# Design review: a minibinder against RimM

The target is a sequence from ribosome maturation factor RimM of Desulfuromonas thiophila, and the starting design is a helical minibinder of 90 residues. All structures and binding outcomes here are computed predictions, with no experimental measurement behind them.

Target sequence: MPVNGIELRNDAGPLFRVGVVVATHGLRGDLRVRPATAGSLALADARELTVLLPSGERCLRTARRVSPHGASLLLALEGCSHIDQAQAYVGAELYMAQADLATPEDGSLYWHQLEGLRVIDRRLGVVGTLESLLETPGHDLYVVQGPYGEVLLPAVAAMIEAIDLEAGEMRVNLPEGLIGLND

Starting design: MSRKEKTRKKLQRRFKVLLKIIKDYDEELYEEFLEKYKEYKDDSDKLQEPFFELSEELQEIFEDDELTFGIVYANRESIKREIEREKKRR

The binder lays helix 4 across the target's strands and neighbouring loops. Its Leu67, Ile71 and Ala74 meet a hydrophobic surface formed by target Leu152, Pro154, Met159 and Pro175. On one flank, binder Phe69 and Tyr73 lie against target His139, and further along, binder Arg81 and Arg85 form salt bridges with target Glu150. Helix 1 and Asn75 of the binder reach the target's C-terminal loop around Gly177. Throughout, residues numbered above 100 belong to the target and the rest to the binder.

Each candidate is made from the baseline, the best design at that point, and compared with it.

## Helix 4 and its neighbours in helix 1

The first substitution, L67W, is predicted to be advantageous. Leu67 touches only target Met159, whereas tryptophan also reaches Ala158 and Pro175. The broad indole ring probably covers more of this nonpolar patch than leucine can. L67W enters the baseline.

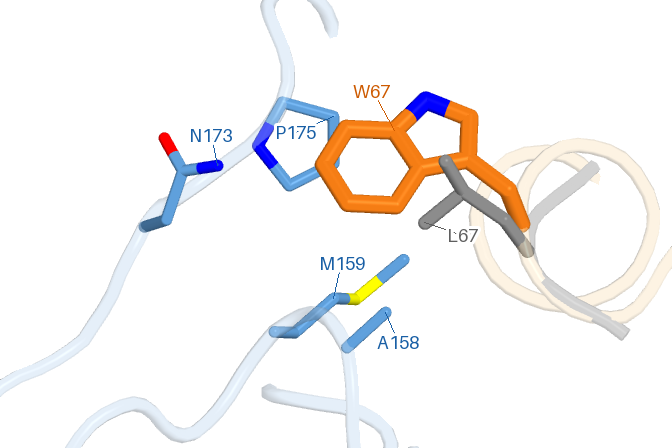
L67W beside target Ala158, Met159, Asn173 and Pro175, with the old side chain gray, the new one orange and target residues blue. Throughout, dashed lines are the polar contacts of just the one model drawn; only those that persist from model to model count as bonds in the text.

Combining R14F, F69L, S78A and R81F has a strongly negative predicted effect. Phe14 cannot make arginine's hydrogen bonds to the backbone of target Gly177 and Leu178, and Phe81 gains contact with Leu134 but gives up the Glu150 salt bridge. Leu69 only grazes target His139, while position 78 stays marginal. Binder Tyr73 also loses its hydrogen bonds. The loss of polar contacts may be responsible, but no single substitution can be blamed.

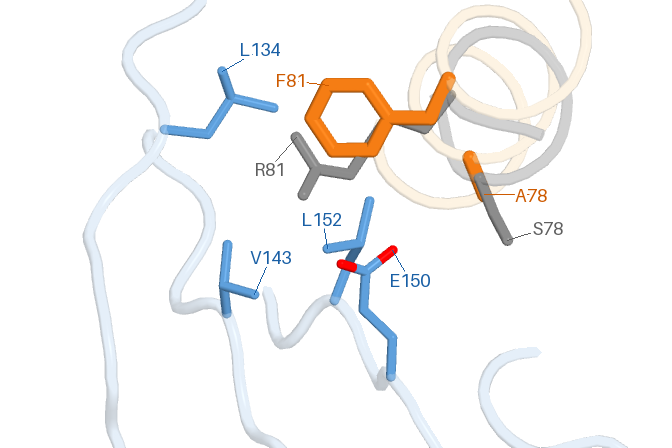
R81F and S78A with target Leu134, Val143, Glu150 and Leu152.

V17Y with F69G is predicted to be severely damaging. In the baseline, Val17 rests on target Gly177 and Phe69 on His139; the candidate cannot be reliably placed on the target. Tyrosine may crowd the loop, and glycine both removes a ring and tends to weaken a helix, but these effects cannot be separated.

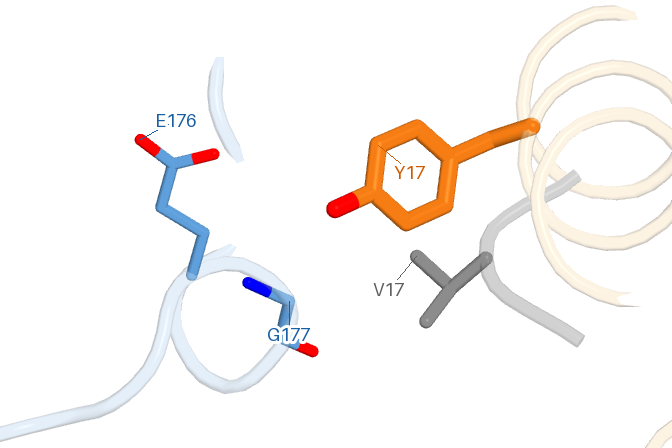
V17Y overlaid on the baseline pose, near target Glu176 and Gly177.

For S78K with R81W, the predicted effect is negative. Lys78 takes over the salt bridge to target Glu150, and Trp81 lies across Val143, Glu150 and Leu152. However, binder Glu82 now sits close to the like-charged Glu150, and Arg14 trades its backbone hydrogen bonds for a salt bridge with target Asp183. Repulsion may offset the added packing, and neither substitution is kept.

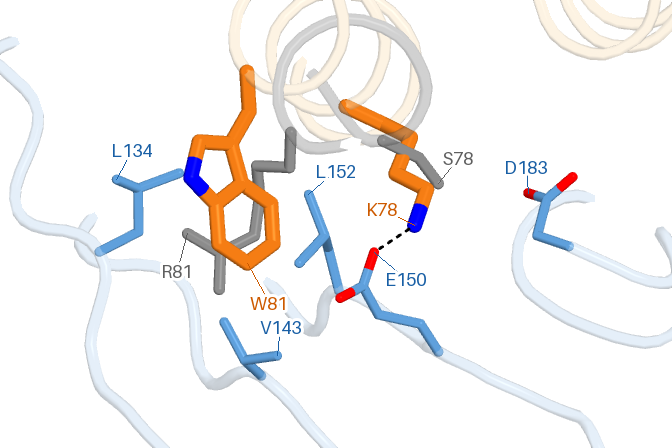
R81W and S78K with target Leu134, Val143, Glu150, Leu152 and Asp183.

## The target's C-terminal loop

N75S is predicted to be damaging. Asn75 forms a hydrogen bond with the backbone of target Gly177, while serine makes no lasting contact, presumably because it is too short to span the gap. New packing between binder Arg14 and target Leu178 does not appear to compensate, and Asn75 stays.

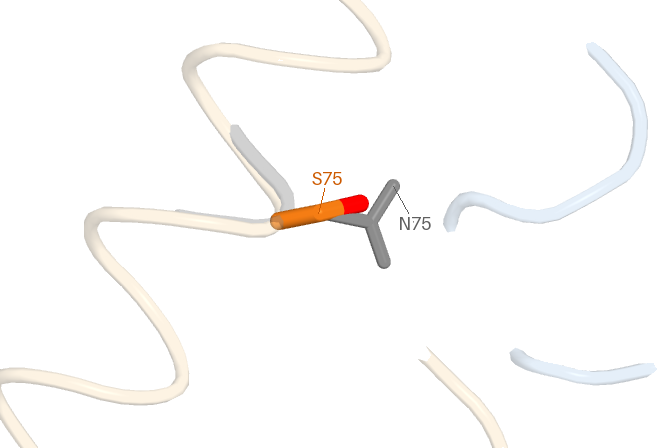
N75S, with the old binder overlaid on the new pose and no target residue near enough to draw.

R13N has a positive predicted effect. Arg13 bonds to the backbone of target Ile179 and Gly180 and touches Asp183, whereas Asn13 has no stable partner here. Binder Arg14 also loses its backbone hydrogen bonds. In exchange, Lys20 gains a salt bridge with target Glu176 and Ser78 settles against Leu152. The local contacts do not explain the gain, which may come from a small resettling of the binder. R13N joins L67W in the baseline.

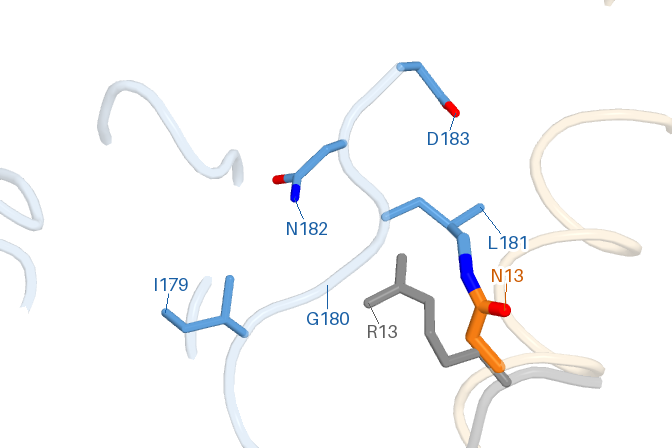
R13N beside the target loop from Ile179 to Asp183.

K9R is predicted to be tolerated, with essentially no change. Lys9 has no persistent target contact, and arginine merely brushes Asn182 and Asp183. Exchanging one positive side chain for another at this edge seems to add little, so the baseline keeps lysine.

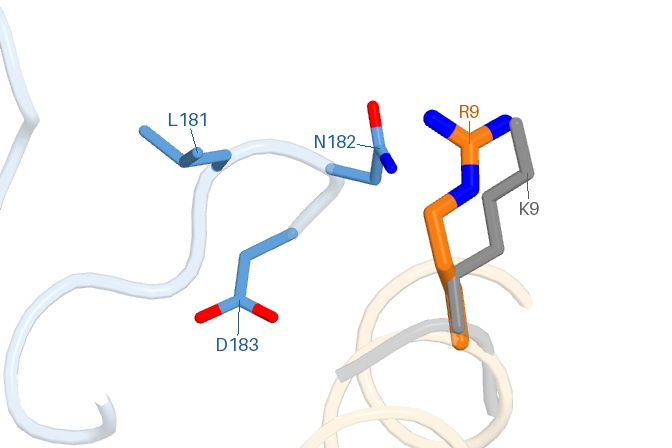
K9R near target Leu181, Asn182 and Asp183.

## The centre of helix 4 and the face of helix 1

The predicted effect of A74K with R81K is strongly negative. Ala74 fits against target Leu152 and Pro154, and Arg81 pairs with Glu150; after the substitutions, no dependable binding pose emerges. A long, charged side chain plausibly fits poorly in alanine's tight nonpolar site, although the change at position 81 may contribute despite preserving the charge.

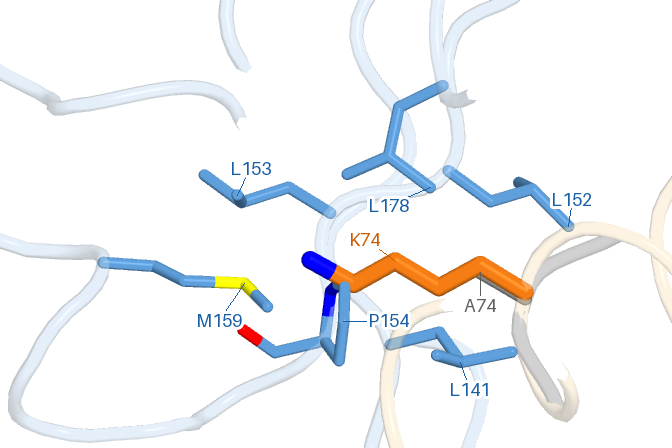
A74K overlaid on the baseline pose, among target Leu141, Leu152, Pro154, Met159 and Leu178.

R14Y with A74E is predicted to be highly damaging. Arg14 only skims the target loop from Gly177 to Gly180 in this baseline, while Ala74 is closely packed. The candidate's placement is again uncertain. Since charges of either sign at position 74 accompany this result, size and charge burial are likely problems, though neither substitution there is tested alone.

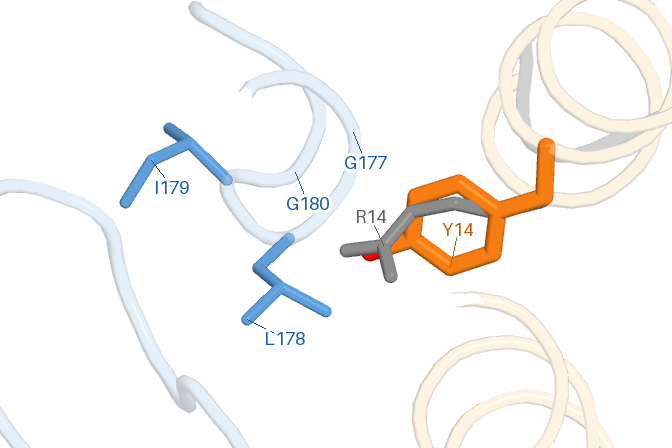
R14Y overlaid on the baseline pose, beside target Gly177, Leu178, Ile179 and Gly180.

Together, K9P and V17A have a negative predicted effect. Position 9 makes no sustained contact before or after, and Ala17 keeps only a trace of valine's contact with target Gly177. Proline may disturb helix 1, the smaller side chain may loosen packing, or both. The candidate is set aside despite a regained hydrogen bond from binder Arg14 to the Leu178 backbone.

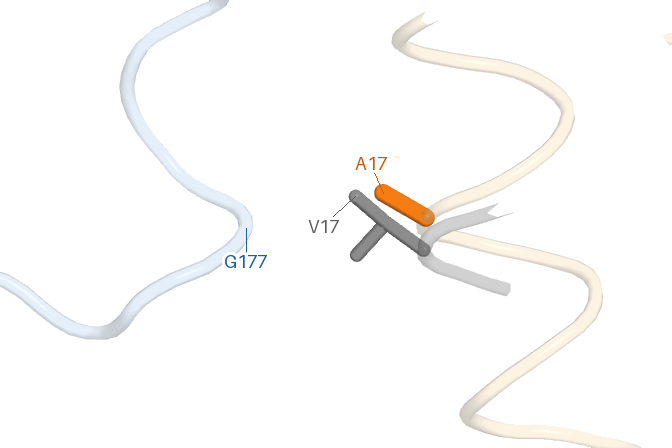
V17A opposite target Gly177.

## The flank around target Thr136 and His139

Y73N is predicted to be severely damaging. Tyr73 forms a hydrogen bond with target Thr136 and lies against Gly138, His139 and Leu141. With asparagine, the binder has no well-defined position on the target. Loss of the ring's packing may be too costly in this particular sequence.

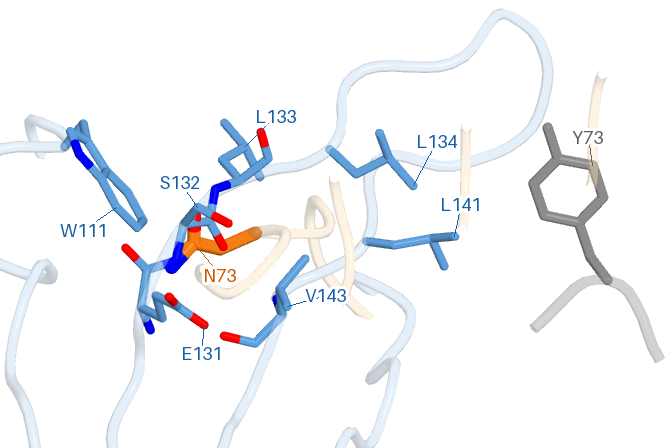
Y73N overlaid on the baseline pose, with target residues including Trp111, Leu134, Leu141 and Val143.

Pairing Q59M with Y73N is predicted to be advantageous. Asn73 keeps the hydrogen bond to target Thr136 and the contact with His139. Binder Phe69 now reaches Gly138, while Lys9 and Asn13 meet Asp183 and Asn182, respectively. The tyrosine ring is therefore dispensable here. Only Q59M distinguishes this candidate from the previous one, yet position 59, in helix 3, has no regular target contact as either residue, so the contacts do not explain the reversal. An indirect effect on the binder's fold is possible. Both substitutions enter the baseline.

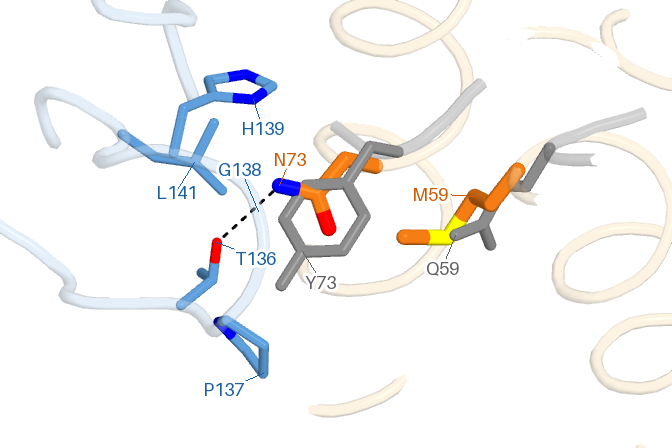
Y73N and Q59M, with target Thr136, Pro137, Gly138, His139 and Leu141.

## The hydrophobic surface under helix 4

S78T has a neutral predicted effect. Ser78 rests against target Leu152, and threonine touches it only lightly. The extra methyl group apparently finds no useful packing, and serine is retained.

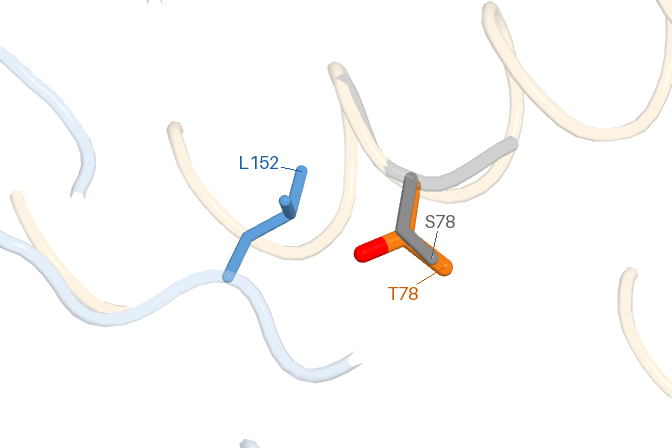
S78T next to target Leu152.

I71L is predicted to be tolerated. Ile71 contacts target Pro175, and leucine extends this to Gly177 and Leu178, while binder Ser78 loses its packing against Leu152. Either hydrophobic shape seems to suit the site, and the baseline is unchanged.

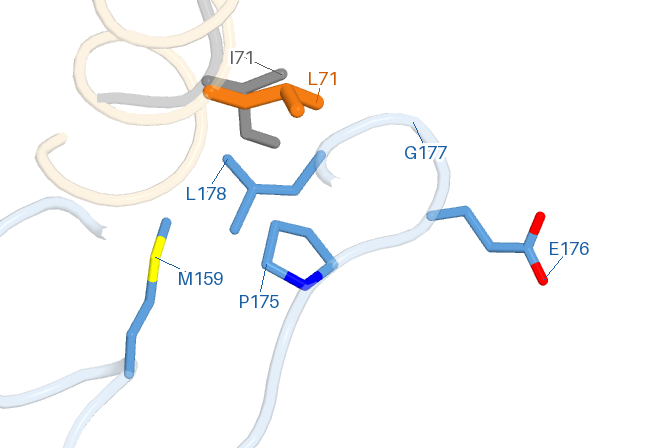
I71L with target Met159 and the loop from Pro175 to Leu178.

A candidate carrying E57D, E63K, I71L and E77Y has a positive predicted effect. Positions 57, in helix 3, and 63, in a loop, hold no consistent target contact before or after. Leu71 again spans Pro175, Gly177 and Leu178. Tyr77 meets the same target residues as glutamate, Leu134, Thr136 and Leu141, but a ring should suit this largely nonpolar patch better than a carboxylate. Binder Arg14 and Glu66 also gain hydrogen bonds to the backbone of Leu178 and Ala158, respectively. I71L alone is neutral, and E77Y is a plausible but unisolated contributor. All four are carried forward.

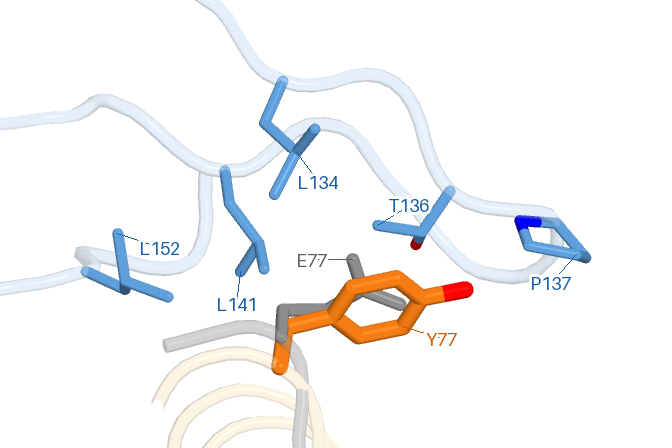
E77Y with target Leu134, Thr136, Pro137, Leu141 and Leu152.

L71N with Y77F is predicted to be very damaging. The binder shifts: Asn71 leaves the Pro175 patch and only grazes target Asp106 and Ser108, and Phe77 holds none of tyrosine's contacts. Links from helix 1 to Asp183 and the hydrogen bond from Glu66 to Ala158 disappear too. Putting a polar amide in a hydrophobic site is the likelier cause, although removal of the tyrosine hydroxyl may also matter.

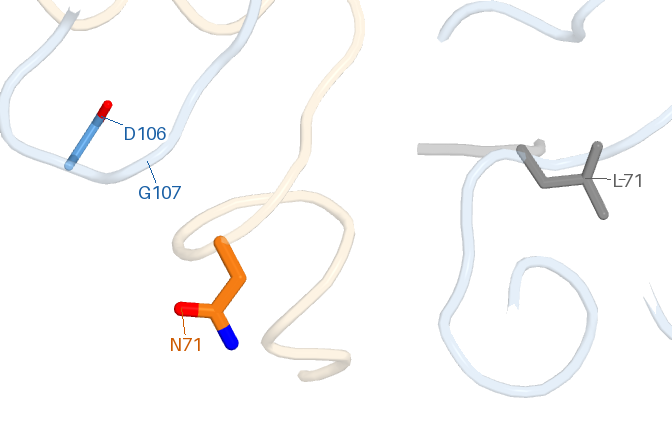
L71N near target Asp106 and Gly107, with the old binder overlaid on the new pose.

For G70A, the prediction is little changed. Gly70 lies just within reach of target His139, Pro154 and Met159, and alanine makes firmer contact with the first two. Helix 1 meanwhile gains backbone hydrogen bonds to target Ile179 and Leu181 but loses its bond to Asn182 and its salt bridge with Asp183. These changes may cancel, and glycine stays.

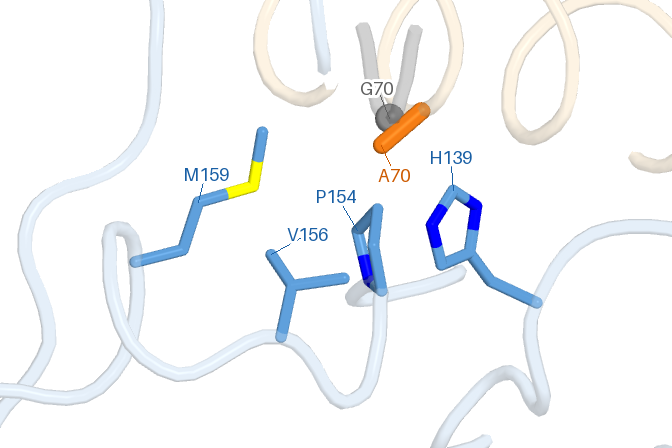
G70A among target His139, Pro154, Val156 and Met159.

## The whole interface

The best design is the baseline formed by adding E57D, E63K, I71L and E77Y to the earlier L67W, R13N, Q59M and Y73N. It is predicted to be far better than the starting design, and its interface is modelled with confidence.

Final design: MSRKEKTRKKLQNRFKVLLKIIKDYDEELYEEFLEKYKEYKDDSDKLQEPFFELSEDLMEIFKDDEWTFGLVNANRYSIKREIEREKKRR

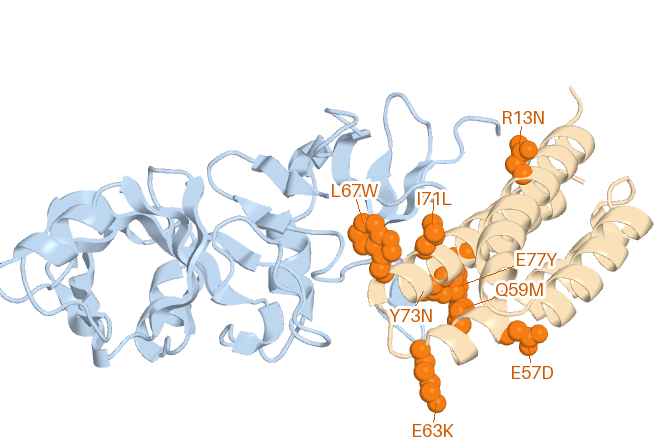
The final complex, with the target pale blue, the binder pale orange and side chains that differ from the start as orange spheres.

The predictions favor a binder whose helix 4 covers the target's hydrophobic surface with side chains sized to each site. That means a large aromatic at 67 over target Ala158, Met159 and Pro175, leucine or isoleucine at 71 against Pro175, and probably a small residue at 74 against Leu152 and Pro154. Tyrosine at 77 appears to suit target Leu134 and Leu141, while binder Phe69 and Val17 are worth retaining against His139 and Gly177.

Around this core, the favored design keeps Asn75 bonded to the target's Gly177 backbone, Arg81 and Arg85 paired with Glu150, and Asn13 and Arg14 along the C-terminal loop. Position 73 offers a hydrogen bond to target Thr136, with asparagine favored only in the company of Met59.

The predictions argue against shortening Asn75 to serine. Less directly, because the evidence comes from combined substitutions, they discourage long charged residues at 74, a polar residue at 71, aromatics in place of Arg14 or Arg81, loss of the ring at 69, and proline in helix 1.